Student: The target is an SRPBCC family protein from unclassified Gemmatimonadota: MRPASRTVIQTVPVPIERVFALLTDPNRMAEWLPGCGGTQSDKPLRKGVRFKVRFGQRMTEFEVVDFAPPTTFGWVERGGRNGWKTFFRLDPSAQSTAVTVRDVWAPRTLIAWLRGRIFEKRRVNSQLEAILANVRKILAP

The starting binder is a nanobody, numbered sequentially along its chain: DVQLQASGGGSVQAGGSLRLSCVASQNISSFIFIGWYRQVPGSQRERVALIYQGEPFFAGSVEGRFTISRDNAKNSIYLQMNNLKPEDSAVYYCRAVNRGLYWGQGTQVTVSS

Where do they meet?

Tutor: The target offers a nonpolar patch of F20, F67, P69 and P70, bordered by charged E17, R18 and R46. Binder F33 in CDR1 and L50, Y52 and F57 in CDR2 cover the patch, while CDR3 meets target P15, E17 and R18. All structures and outcomes here are computed, and none is confirmed by experiment.

Student: What does the substitution F33M do?

Tutor: It underperforms the start in silico. Methionine touches target E17, F20 and P70 just as the ring does, so the contacts leave the loss unexplained. The start remains the working design.

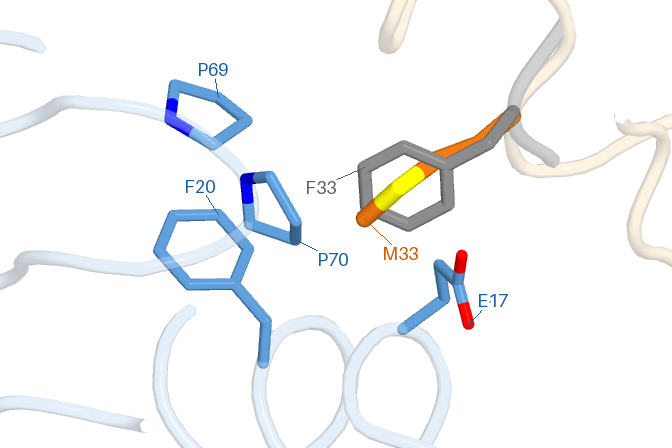
F33M is shown by target E17, F20, P69 and P70, with the old side chain gray, the new one orange and target residues blue. The close-ups each come from a single predicted structure, whose polar contacts are dashed; a bond that most other predictions lack is treated as absent in the text.

Student: And F33R, F57V and G100D?

Tutor: That variant is expected to be a much weaker binder, and cannot be placed reliably. Arginine brings charge to the nonpolar patch, valine shrinks the side chain lying against target R46, F67 and P69, and aspartate replaces a CDR3 glycine grazing R18. Any could contribute.

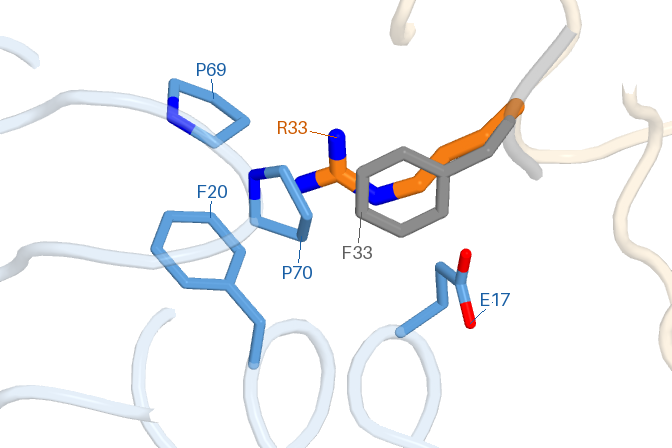
F33R is overlaid on the earlier pose, near target E17, F20, P69 and P70.

Student: What about Y52F, F57Y and L101A?

Tutor: Together they outperform the start in silico and become the working design. Position 52 gives up its hydrogen bond to target T24 but adds A21 to its contacts with F20, F67 and P69. Y57 keeps target F67 and P69 while leaving R46, and A101 still reaches P15. Binder F33 gains target P69, and binder Q53 loses its hydrogen bond to R46. The rings may fit the patch better, though no single substitution can be credited.

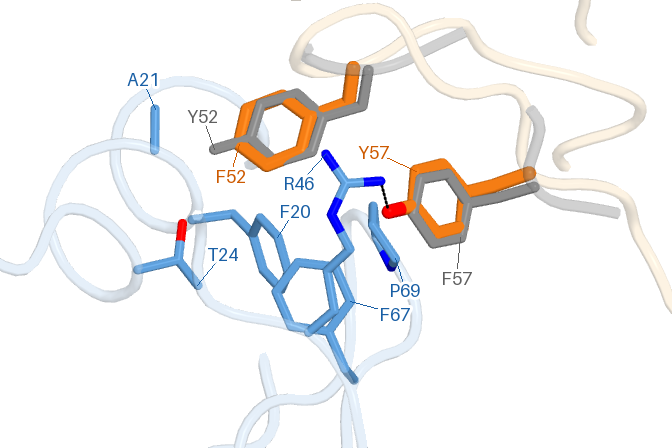
Y52F and F57Y appear with target F20, A21, T24, R46, F67 and P69.

Student: How do F52W, V97G and R99I fare?

Tutor: They underperform badly in silico, leaving no dependable pose. Tryptophan may crowd the space by target F20 and F67, and glycine removes a CDR3 side chain resting on E17. Binder R99 bonds to target R18 through backbone, which isoleucine could in principle preserve.

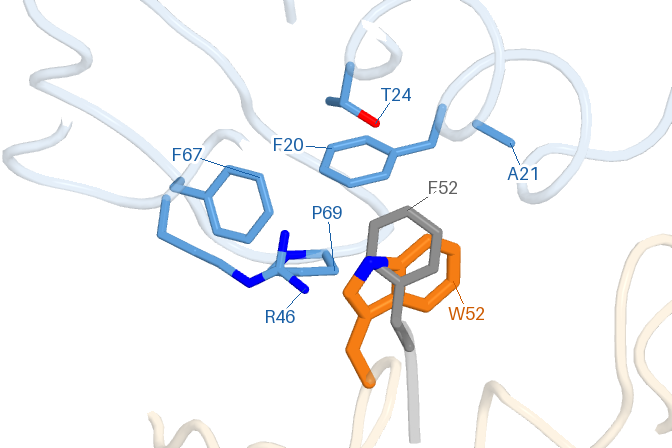
F52W is drawn among target F20, A21, F67 and P69.

Student: Suppose R99I comes with G100N instead.

Tutor: The pair is expected to give a stronger binder and is carried forward. I99 retains the backbone hydrogen bond to target R18, and position 100 has no lasting contact before or after. The benefit may be indirect: binder I32 now meets target R18, and binder L50 shifts from P70 to P69, although binder Y37 loses a hydrogen bond to E17.

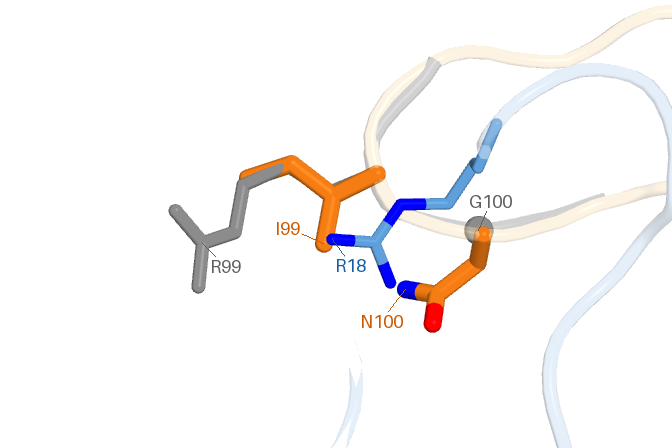
R99I and G100N are shown with target R18.

Student: What follows from I32Y, Y57L and N98E?

Tutor: A far weaker binder is predicted, with no trustworthy placement. Binder I32 rests against target R18 and binder N98 only brushes it, so new bulk or charge there might disturb the loops. Leucine also removes the ring covering target F67 and P69.

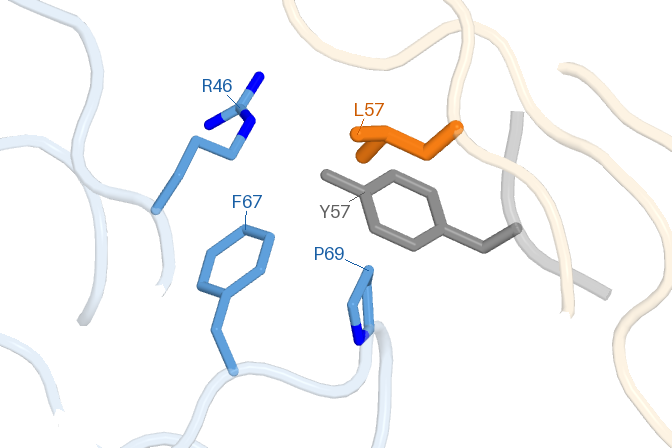
Y57L appears beside target R46, F67 and P69.

Student: And a step combining F33Y, Q53R and Y57L?

Tutor: It falls far below the working design in silico. R53 reaches a new area, forming a salt bridge with target D25 and hydrogen bonds to T24 and the A21 backbone. But Y33 loses target F20 and P69, and L57 loses F67. The polar gains apparently cannot make up for uncovering the patch.

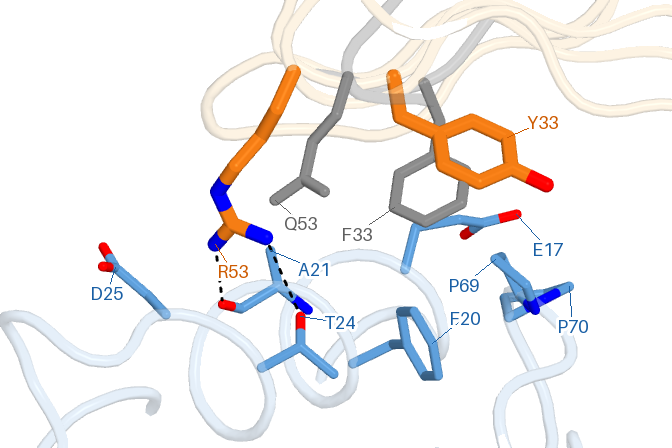
F33Y and Q53R are drawn with target E17, F20, A21, T24, D25, P69 and P70.

Student: What does R95S do alone?

Tutor: It is expected to weaken binding greatly. R95, in CDR3, lies against target E17 and forms a salt bridge with it. Serine is short and neutral, and no convincing pose remains. This isolated substitution suggests that arginine's charge, reach or both matter.

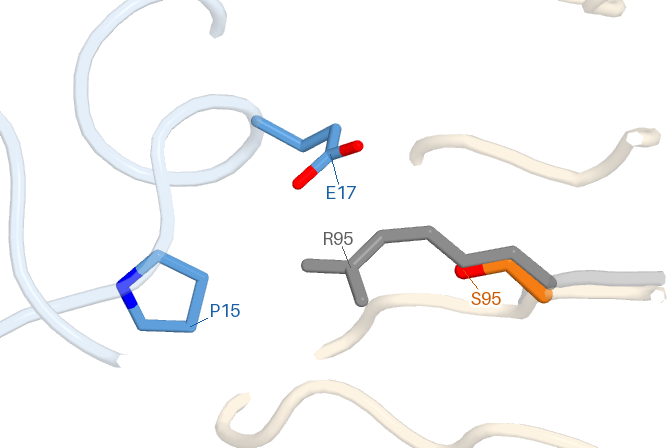
R95S is shown near target P15 and E17.

Student: How about F33Y with Y57H?

Tutor: In silico, this underperforms by a wide margin. H57 keeps target F67 and P69, but Y33 again loses F20 and P69. Its hydroxyl may suit that nonpolar surface poorly, though the more polar histidine could share the blame.

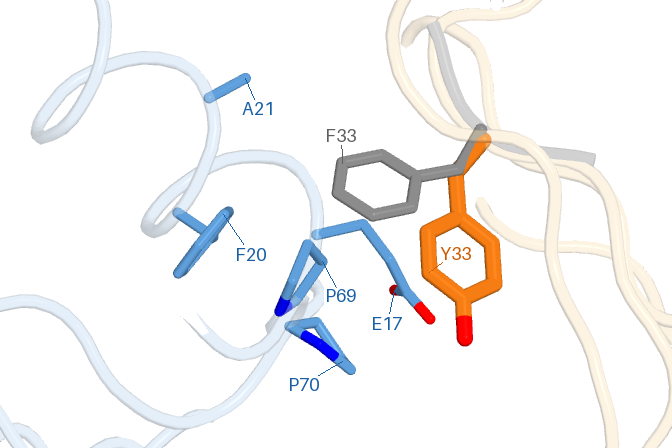
F33Y appears with target E17, F20, A21, P69 and P70.

Student: And F52S with Q53G?

Tutor: Predicted binding is much weaker, and the pose becomes uncertain. Serine probably cannot replace a ring spanning target F20, A21, F67 and P69. Binder Q53 only skims the target, but glycine could loosen CDR2.

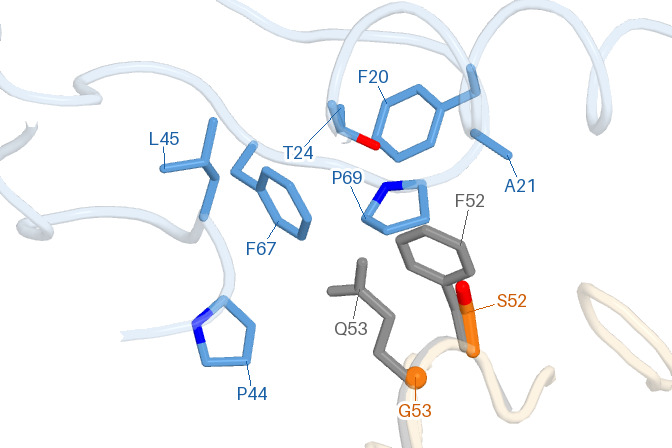
F52S and Q53G are overlaid on the earlier pose, by target F20, A21, P44, L45, F67 and P69.

Student: What if those positions take F52Y and Q53I?

Tutor: The variant underperforms the working design in silico. Y52 keeps the ring's contacts and regains the hydrogen bond to target T24, while I53 meets P44 and makes a backbone hydrogen bond to R46. However, binder I32 and R95 lose their packing against target R18 and E17, respectively, which may outweigh the additions.

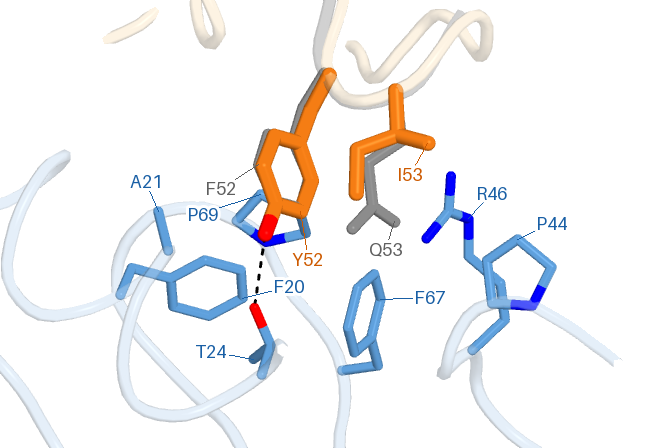
F52Y and Q53I are drawn with target F20, T24, P44, R46, F67 and P69.

Student: What comes of F33L, F52D and Y57M?

Tutor: A much weaker binder is expected, without a reliable pose. All three rings over the patch disappear, and burying aspartate against target F20 and F67 would probably be costly.

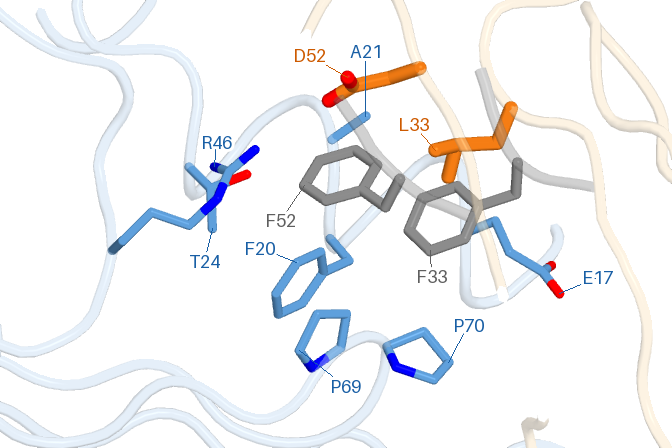
F33L and F52D appear among target E17, F20, A21, P69 and P70.

Student: And F52Y, N98G and I99R?

Tutor: They perform about the same in silico, so the working design stays. Y52 bonds to target T24 again, position 98 still grazes R18, and position 99 keeps its backbone bond. This suggests that 52 accepts either ring and that 99 tolerates quite different side chains.

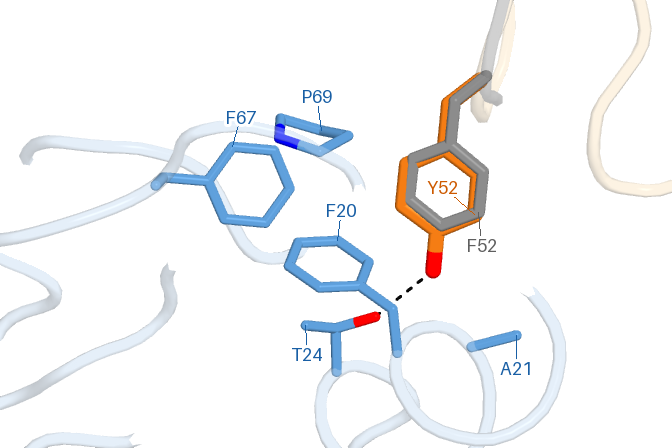
F52Y is shown with target F20, A21, T24, F67 and P69.

Student: How does F33L do with L50F?

Tutor: That step underperforms heavily in silico. L33 holds only target E17, losing F20, P69 and P70, while F50 touches P69 as leucine does. Binder F52 also loses target F67, so poorer coverage of the patch is a plausible cause.

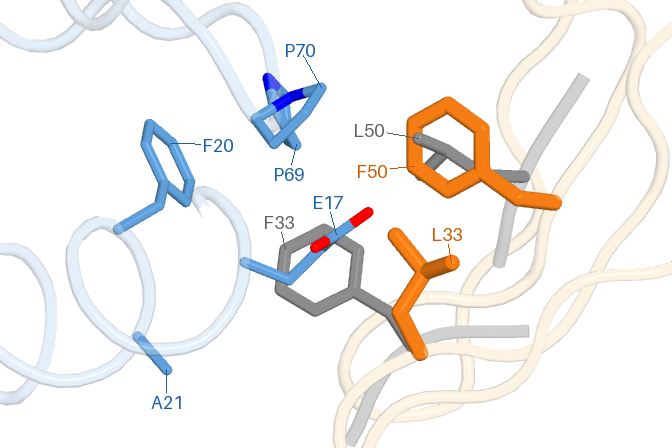
F33L and L50F are drawn near target E17, F20, P69 and P70.

Student: What about F33M on the present working design?

Tutor: Here it is expected to be a stronger binder, and it is kept. M33 retains target E17, P69 and P70 but loses F20, and binder E55 loses a salt bridge to target R46, so the contacts do not account for the gain. Since the same substitution underperforms on the starting sequence, its effect appears to depend on the other substitutions.

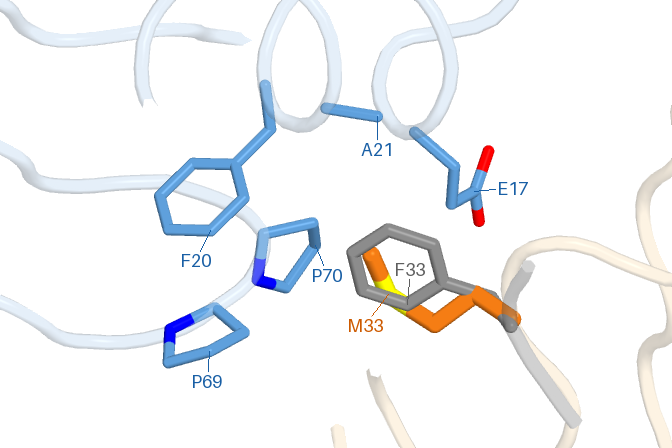
F33M appears beside target E17, F20, A21, P69 and P70.

Student: Which design is best overall?

Tutor: The one carrying F33M, Y52F, F57Y, R99I, G100N and L101A, which far outperforms the start in silico and has a confidently predicted interface: DVQLQASGGGSVQAGGSLRLSCVASQNISSFIMIGWYRQVPGSQRERVALIFQGEPYFAGSVEGRFTISRDNAKNSIYLQMNNLKPEDSAVYYCRAVNINAYWGQGTQVTVSS

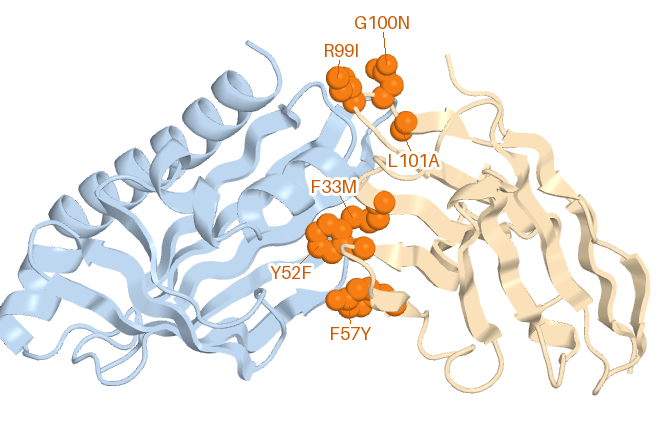
The whole final complex shows the target in pale blue and the binder in pale orange, with side chains that differ from the start as orange spheres.

Student: So what does this target want from a binder?

Tutor: The predictions favor covering target F20, F67, P69 and P70 with phenylalanine or tyrosine at binder 52 and 57, leucine at 50, and methionine or phenylalanine at 33, depending on context. At the edge, they favor binder R95 paired with target E17, and a backbone hydrogen bond from 99 to target R18.

They disfavor trading R95 for serine. On the less direct evidence of combined substitutions, they also disfavor charge over the patch, tyrosine or leucine at 33, very small or oversized residues at 52, and nonaromatic residues or histidine at 57. Extra polar contacts at the rim do not appear to repay lost packing at the center.